# Substitutions in a minibinder against ribosomal protein bL25

The target is bL25, a protein of the large ribosomal subunit, here from Blochmannia; the sequence shown may be one domain of it. The binder is a 92-residue minibinder. Both chains are numbered from their first residue.

Target: MLIIKAILRTEIKKSITRKIRKNGGCPAVIYNKNKSPNINVQLSNKDLSHPENVHYFLKNNKVQILINNEFTITAKIQDVQYHPYKSNIIHIDFIHITTQSRS

Starting design: QRNDPLHSPFGQFSLFLEEFDSADDKEFILKNLRRNLKKLPNASSELKELFENIIKAAEDSDFDAFKDAAIAFADEAAKGGLPDIPFRIRFD

In silico complex, binder last:
């Protein structure tokens, strides 16, 4: 199962997300089905846009998101926004898989 | 460099379809390509035609034509013909 490193973000303003992308980051949101608060993170675009990882995402396999090197959640991709002609990813929506999740 | 057209989403779809010869994978890519074509409201007719060539090649499972069409679309889009609208892949 692919492990993706992520960093929590507390700022969601457009100026911050532009700065994240400018520095090679990809803003993302982890949604919960049980009305728990969304988890706002940033990922590394370099890691995400590698061809091997793109193919893994297209198969819609489960991923583990390692947040702040401290805890993991299991998720699937719900939506990915790609740049139409560059290799970078603009935004990702994940859905948390809660049925058997343990850290 | 990450600006190579083959590393764009369309280049990756071509490689994905060629490697994963399944009807479900083809339908998933086609569904998303058609959805994104509808999201090109301000694109030139030439750019829309190039996008439709990508869809046609995918429908025909013609991976060489898909690759060529994807490169042609990316080259035209880079000339500033494409609105700043992200290309979305949605999983249901």
């Amino acid at each position: 199962m692919l492990i993706i490193k992520a960093i929590l973000r507390t700022e969601i303003k457009k100026s911050i997300t532009r700065k994240i992308r400018k520095n090679g980051g990809c803003p993302a949101v982890i949604y919960n089905k049980n009305k728990s608060p969304n988890i706002n993170v940033q990922l590394s675009n370099k890691d995400l846009s590698h061809p091997e990882n793109v193919h893994y995402f297209l198969k819609n396999n489960k991923v583990q998101i390692l947040i702040n090197n401290e805890f993991t959640i299991t998720a699937k991709i719900q939506d990915v926004q790609y740049h139409p002609y560059k290799s970078n990813i603009i935004h990702i929506d994940f859905i948390h898989i809660t049925t058997q999740s343990r850290s | 460099q990450r600006n190579d057209p083959l590393h764009s989403p369309f280049g990756q779809f071509s490689l994905f379809l060629e490697e994963f010869d399944s009807a479900d994978d083809k339908e998933f890519i086609l569904k998303n390509l058609r959805r994104n074509l509808k999201k090109l409201p301000n694109a030139s007719s030439e750019l829309k035609e190039l996008f439709e060539n990508i869809i046609k090649a995918a429908e025909d499972s013609d991976f060489d034509a898909f690759k060529d069409a994807a490169i042609a679309f990316a080259d035209e889009a880079a000339k500033g013909g494409l609105p700043d609208i992200p290309f979305r892949i949605r999983f249901d």

Every structure and outcome below is computed: the outcomes come from a structure prediction model's interface score, and no experiment has confirmed them.

The site on the target has three parts: a helix with Pro51, Val54, His55, Leu58 and Lys59; a strand from Lys76 to Tyr82; and a loop from His83 to Ser87, with Tyr85 in its middle. In the starting model, the binder's helix 1 lies against the target helix through Gln12, Phe13, Phe16 and Phe20. The binder's last strand, residues 87 to 91, pairs with the target strand through backbone hydrogen bonds, while Arg88 and Arg90 form salt bridges with the target's Asp79. The binder's Ala77 and Ala78, on helix 4, rest against Tyr85. This starting design is the first current lead, and each mutant is compared with the lead of its moment.

1. The first mutant carries F16S, in the middle of binder helix 1. It scores far below the current lead, which stays in place. Phe16 packs against the target's His55, Leu58 and Lys59; with serine, the model no longer places the binder confidently. A likely reason is that serine is too small and polar to replace the aromatic ring's apolar contact.

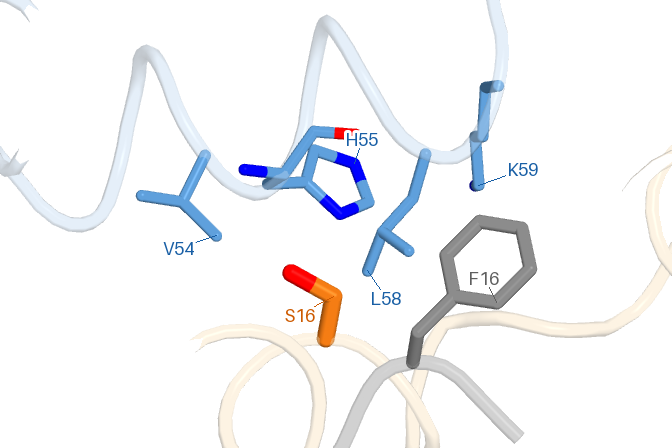
Close-up of F16S with the target's Val54, His55, Leu58 and Lys59; the old side chain is gray, the new one orange and the target's residues blue. The close-ups each come from a single predicted structure, whose polar contacts are dashed; the description keeps to bonds found in a majority of the models.

2. The next mutant combines R2H in the N-terminal loop, F73Y on helix 4 and R88Q on the last strand. It scores far below the current lead and is set aside. In the lead, Arg2 makes a backbone hydrogen bond to the target's Ser87, Phe73 only grazes Pro84, and Arg88 forms a salt bridge with Asp79 and packs on Gln81. None of these contacts can be read reliably in the mutant. Glutamine has no charge to offer Asp79, which may contribute, but the three substitutions are not separated.

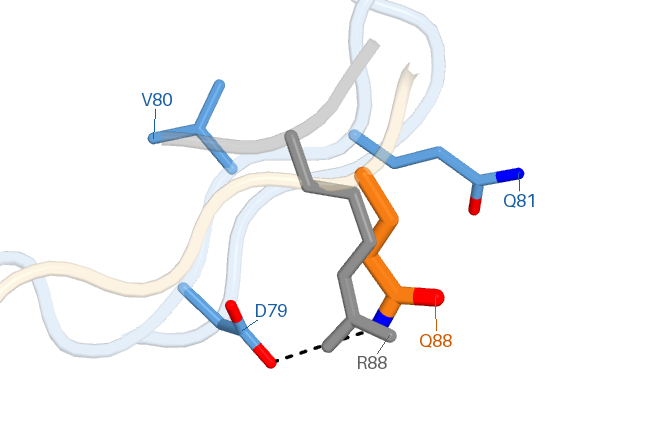
Close-up of R88Q with the target's Asp79, Val80 and Gln81.

3. Here F10M on helix 1, A78N on helix 4 and I89Y on the last strand are made together. The mutant scores far below the lead, which is kept. Phe10 has only marginal contact with the target's Pro84, but Ala78 packs on Tyr85, and Ile89 packs on Tyr82 while its backbone pairs with Val80. The mutant has no dependable binding pose. Asparagine and tyrosine are both larger and more polar than the residues they replace, a possible cause that this combination cannot pin to either.

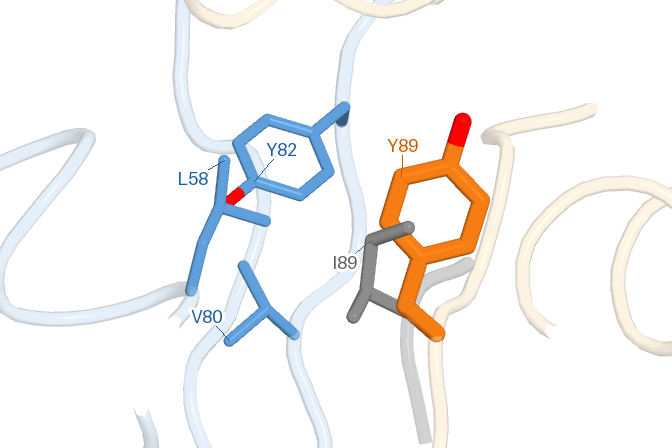
Close-up of I89Y with the target's Leu58, Val80 and Tyr82.

4. F28W changes a helix 2 residue at the edge of the interface. The mutant scores below the current lead, so the phenylalanine stays. Phe28 has only slight contact with the target's Leu58, whereas Trp28 packs on it properly. Elsewhere, Phe87 gains contact with Tyr82, and Phe91 shifts from Asn60 to Asn61. These contacts do not explain the lower score; a larger ring gaining a neighbor is evidently not enough by itself.

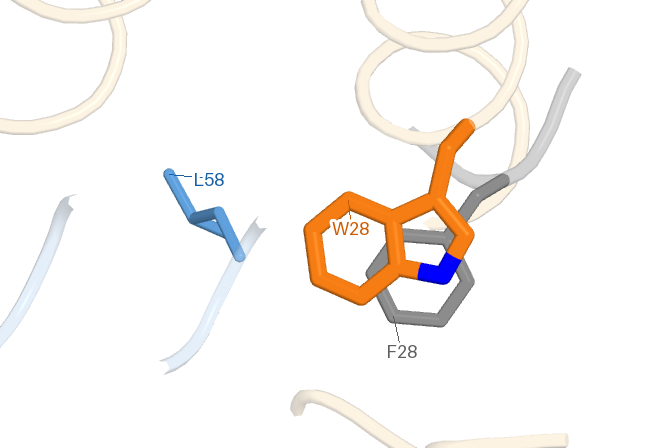
Close-up of F28W with the target's Leu58.

5. F13N sits on helix 1, one turn before Phe16. The score falls far below that of the lead, which is unchanged. Phe13 packs on the target's Leu58, and with asparagine the predicted complex loses its confident arrangement. The probable reason is polarity: an amide is a poor partner for leucine's apolar side chain.

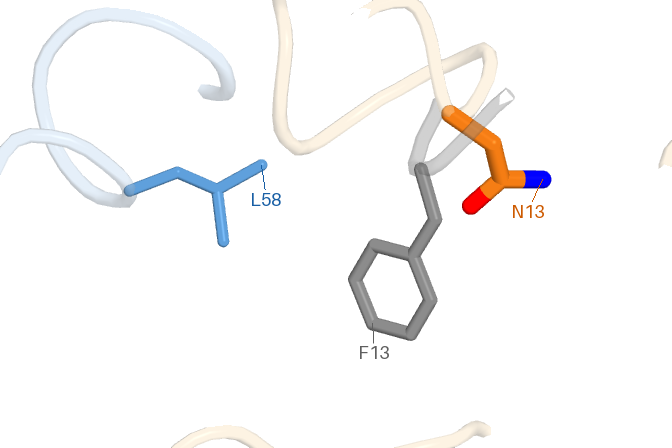
Close-up of F13N, laid onto the earlier design's pose, with the target's Leu58.

6. In this mutant the substitution is A77N, on helix 4. It scores far below the current lead and is not carried forward. Ala77 packs on the target's Tyr85; once asparagine replaces it, the model gives no trustworthy placement. Asparagine is bulkier and more polar than alanine, and may not fit where a small apolar side chain meets the tyrosine.

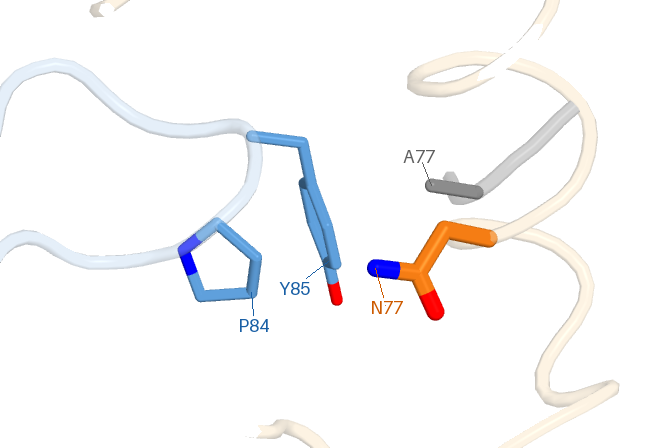
Close-up of A77N with the target's Pro84 and Tyr85.

7. A78T alters the neighboring alanine on helix 4. The mutant scores below the lead, though the binder is still placed at the site, and Ala78 is retained. Alanine packs on the target's Tyr85, while threonine keeps only a trace of that contact. Phe91 also moves from Asn60 to Asn61, and Asp92 gains a backbone hydrogen bond to Lys76. Threonine's extra size and hydroxyl group may suit the tyrosine less well.

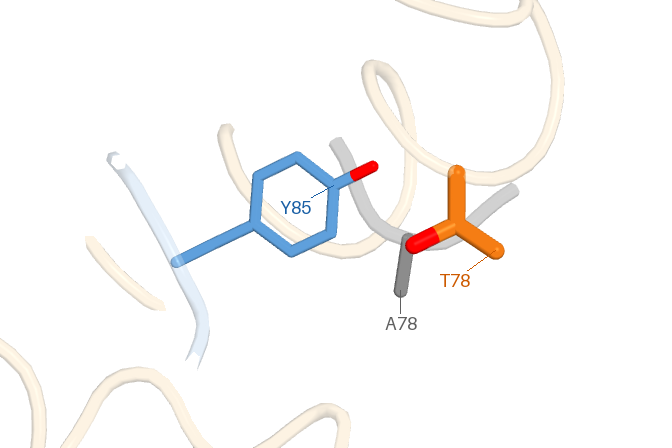
Close-up of A78T with the target's Tyr85.

8. Three substitutions come together: F20L on helix 1, L82V in the loop before the last strand, and F91M near the end of that strand. The mutant scores far below the current lead, which remains. In the lead, Phe20 packs on the target's Lys59 and Leu82 on Pro84. Phe91 packs on Phe57, Leu58, Asn60, Ile77 and Gln78, and its backbone pairs with Gln78. The mutant offers no reliable pose. All three new side chains are apolar, so polarity is not the issue; lost aromatic surface at two positions may be, but the effects cannot be divided.

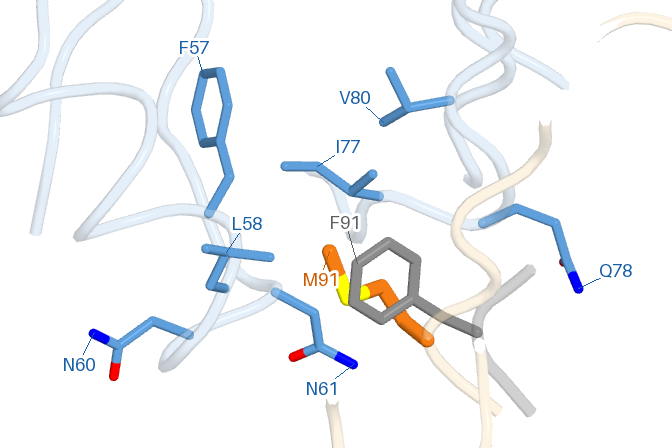
Close-up of F91M with the target's Phe57, Leu58, Asn60, Asn61, Ile77, Gln78 and Val80.

9. P86S falls in the loop just before the last strand. It scores below the current lead, and proline is kept. Pro86 packs on the target's Gln81; Ser86 keeps that packing and adds a hydrogen bond to the same residue. However, Leu82 loses its contact with Pro84, and Phe91 loses Leu58 and exchanges Asn60 for Asn61. The lost apolar contacts may outweigh the new hydrogen bond.

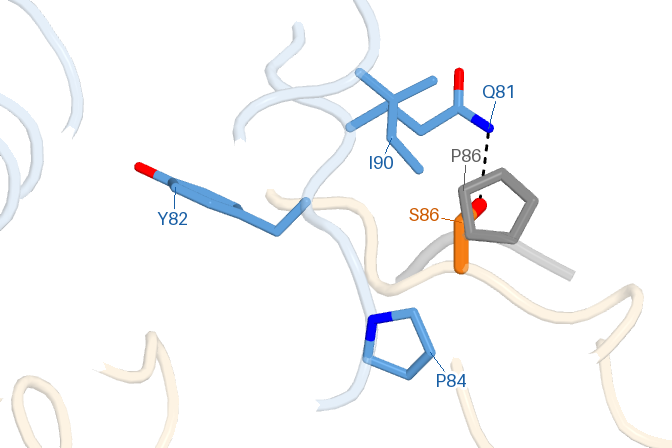
Close-up of P86S with the target's Gln81, Tyr82, Pro84 and Ile90.

10. Q12E gives helix 1 a negative charge in place of a neutral amide. The mutant scores below the lead, so Gln12 stays. Glutamine packs on the target's Pro51 and Val54, but glutamate keeps only Val54. Phe87 gains Tyr82, Leu82 loses Pro84, and Phe91 gives up Asn60 and Gln78 while gaining Asn61. A plausible reason is that a charge gains little beside two apolar residues.

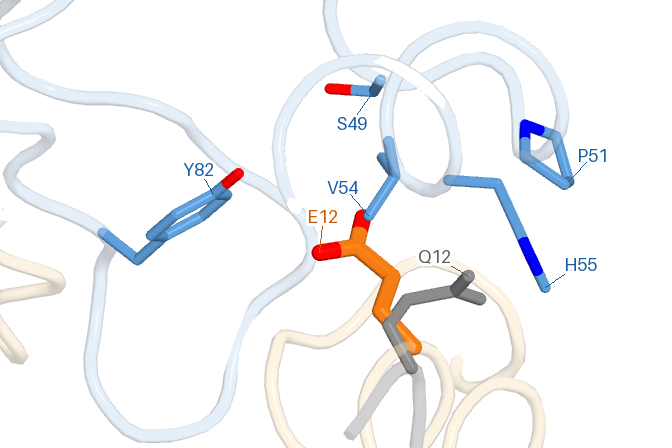
Close-up of Q12E with the target's Ser49, Pro51, Val54, His55 and Tyr82.

11. This mutant joins D25E on helix 2, F73Y on helix 4 and F91M on the last strand. It scores below the current lead and is dropped. Asp25 forms a salt bridge with the target's Lys59, whereas Glu25 hardly reaches it. Tyr73, like Phe73, has only marginal contact with Pro84. Met91 keeps its backbone pairing with Gln78 and its packing on Phe57, Ile77 and Gln78, but trades Leu58 and Asn60 for Asn61. Phe28 gains Leu58. The lost salt bridge is a reasonable suspect, though no single substitution can be blamed.

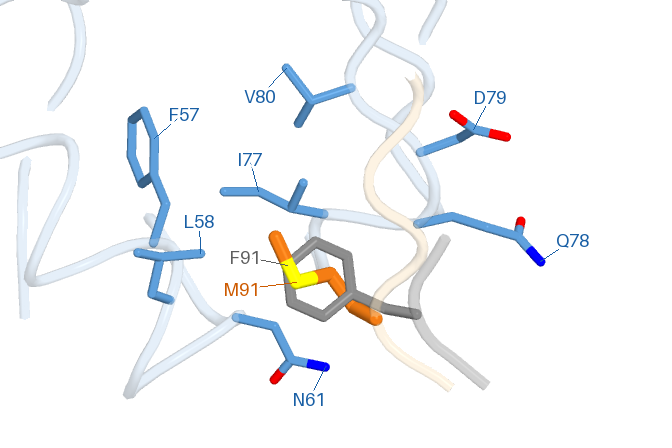
Close-up of F91M with the target's Phe57, Leu58, Asn61, Ile77, Gln78, Asp79 and Val80.

12. F87L is at the start of the last strand. The mutant scores above the current lead and becomes the new one, so Leu87 is carried forward. The backbone pairing between residue 87 and the target's Tyr82 is the same before and after. Around it, Phe13 gains packing on Tyr82 and Asp84 gains a hydrogen bond to His83, while Leu82 loses Pro84. Leucine is smaller than phenylalanine yet still apolar, which may leave room for these neighboring contacts.

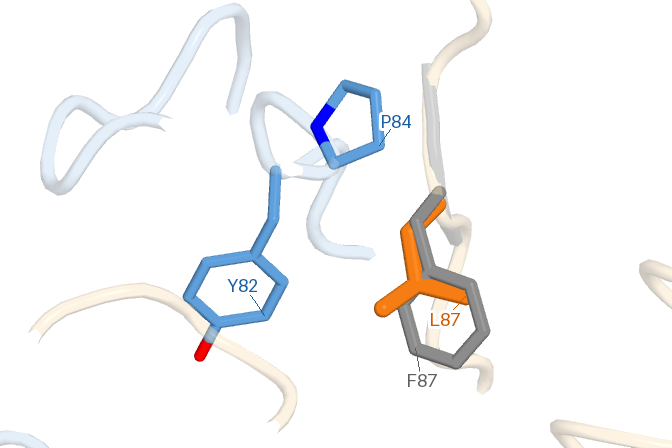
Close-up of F87L with the target's Tyr82 and Pro84.

13. Added to the new lead are H7Q in the N-terminal loop, A78H on helix 4 and I89L on the last strand. The mutant scores far below the lead, which keeps its place. The edited positions look much as before: residue 7 still only brushes the target's loop, His78 packs on Tyr85, and Leu89 retains both its pairing with Val80 and its packing on Tyr82. Leu87 gains Pro84 and Arg88 gains Gln81, but Phe13 loses Tyr82, and Phe16 and Phe20 both lose His55. Histidine's bulk in place of alanine could disturb the helix packing, although the combination leaves this open.

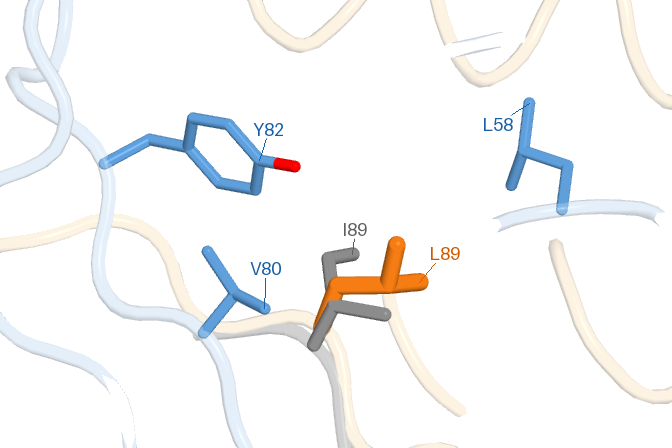
Close-up of I89L with the target's Leu58, Val80 and Tyr82.

14. N3D in the N-terminal loop, A78M on helix 4 and F91M on the last strand make up this mutant. It scores far below the current lead, which does not change. Asn3 has no lasting contact with the target, whereas Ala78 packs on Tyr85 and Phe91 covers Phe57, Leu58, Asn60, Ile77 and Gln78. The model cannot settle on a pose for the mutant. Methionine is much longer than alanine and may crowd Tyr85, but its share of the drop is unknown.

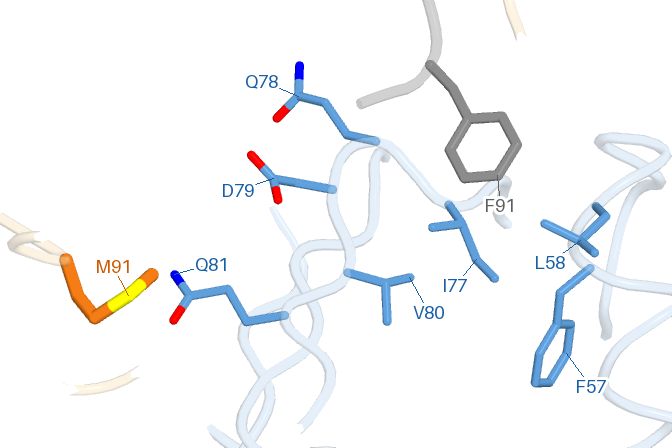
Close-up of F91M, laid onto the earlier design's pose, with the target's Phe57, Leu58, Ile77, Gln78, Asp79, Val80 and Gln81.

15. F16D returns to the middle of helix 1. It scores far below the current lead, and Phe16 is kept. The ring's packing on the target's His55, Leu58 and Lys59 gives way to a model without a confident binding arrangement. Although Lys59 carries the opposite charge, aspartate presumably cannot make up for the lost apolar, aromatic surface.

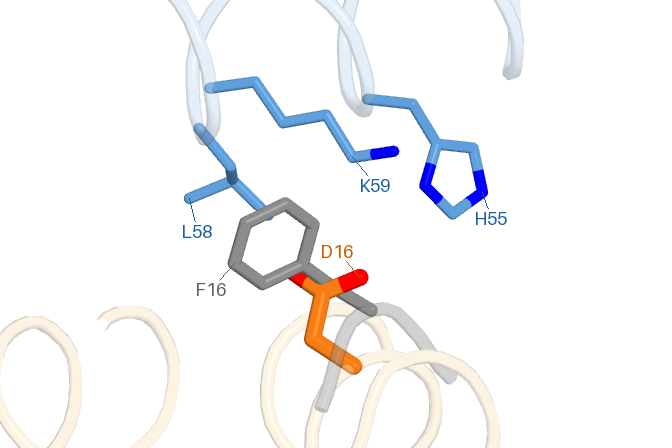
Close-up of F16D with the target's His55, Leu58 and Lys59.

16. A78F puts an aromatic ring on helix 4, facing the target's Tyr85. The mutant scores far below the lead, so alanine remains. Phe78 does pack on Tyr85, as Ala78 does. But Phe16 and Phe20 lose His55, and Asp84 loses its hydrogen bond to His83, while Arg88 gains Gln81. The large ring probably pushes the surrounding interface out of its preferred fit.

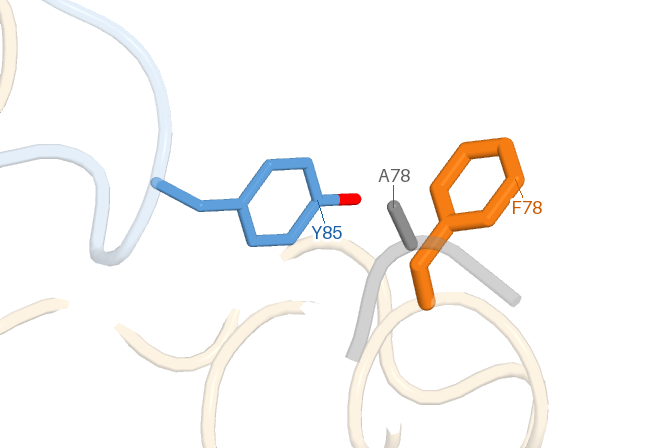
Close-up of A78F with the target's Tyr85.

17. Q12A shortens the helix 1 side chain and removes its amide. It scores below the current lead and is not adopted. In the lead, Gln12 packs on the target's Val54, and Ala12 still does. The differences lie elsewhere: Phe13 loses Tyr82, and Arg88 packs on Gln81 rather than Asp79. The direct contact at position 12 therefore does not explain the result.

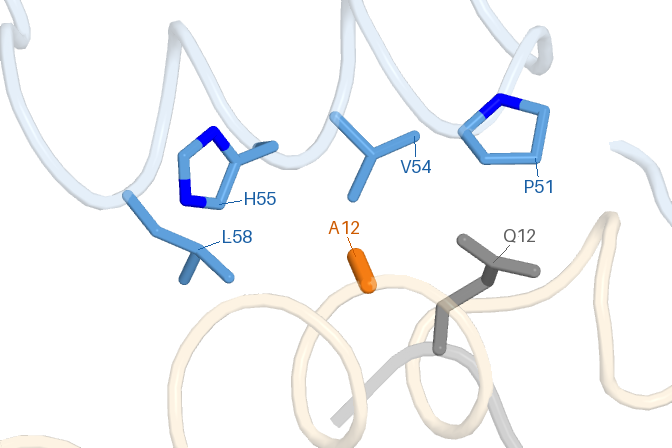
Close-up of Q12A with the target's Pro51, Val54, His55 and Leu58.

18. This mutant combines P83D and I85M, in the loop before the last strand, with F91R near that strand's end. It scores far above the current lead and replaces it, so all three substitutions are kept. Pro83 has no steady contact with the target, but Asp83 hydrogen-bonds to His83 and Tyr85 and packs on Tyr85. Met85, like Ile85, only skims Pro84. Arg91 gives up most of Phe91's packing, yet its side chain hydrogen-bonds to the backbone of Phe57, Leu58 and Asn60, it packs on Asn61, and the strand pairing with Gln78 persists. Pro9 gains Tyr85, Leu87 gains Pro84 and Arg88 gains Gln81, while Asp84 loses His83. The new polar contacts of Asp83 and Arg91 may account for the gain, but their shares are not separated.

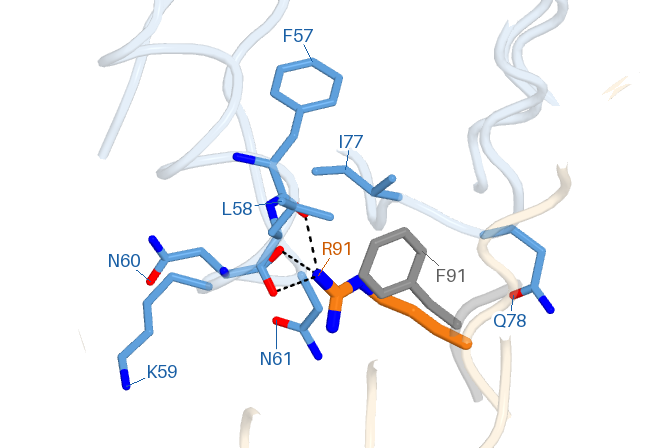
Close-up of F91R with the target's Phe57, Leu58, Lys59, Asn60, Asn61, Ile77 and Gln78.

The last mutant is the best design overall, scoring far above the start. It differs by four substitutions: P83D, I85M, F87L and F91R.

Final design: QRNDPLHSPFGQFSLFLEEFDSADDKEFILKNLRRNLKKLPNASSELKELFENIIKAAEDSDFDAFKDAAIAFADEAAKGGLDDMPLRIRRD

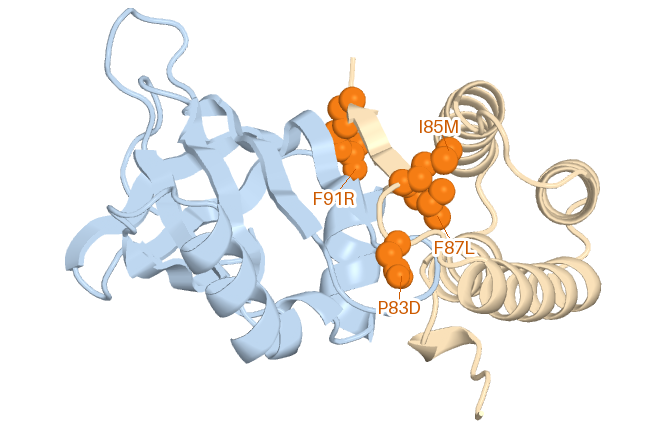
The whole final complex, with the target pale blue, the binder pale orange and the side chains that differ from the start as orange spheres.

What this target wants from a binder, as far as the predictions go, begins with an aromatic, apolar face on helix 1. Phe16, against His55, Leu58 and Lys59, tolerates neither serine nor aspartate, and Phe13, against Leu58, does not tolerate asparagine. At position 12, glutamine is favored over both glutamate and alanine.

Facing Tyr85, the predictions favor small residues on helix 4. At position 78, threonine and phenylalanine each score lower alone, and mutants carrying asparagine, histidine or methionine there also fall, though in company with other changes. At position 77, asparagine alone is strongly disfavored. More contact area with the tyrosine is no guarantee of a better score.

Along the last strand, backbone pairing with the target's Gln78, Val80 and Tyr82 recurs in the better models. Leucine is favored over phenylalanine at position 87, and proline over serine at 86. Arg88 matches the negative charge of Asp79, and Asp25 on helix 2 matches the positive charge of Lys59; losing either charge pairing coincides with a lower score, but only in combined mutants. Mutants with methionine at 91 all score lower, again alongside other changes, while arginine there appears in the best design with Asp83. That pair suggests polar side chains that can hydrogen-bond at the ends of the target's helix and strand, a promising idea that still needs each substitution tested alone.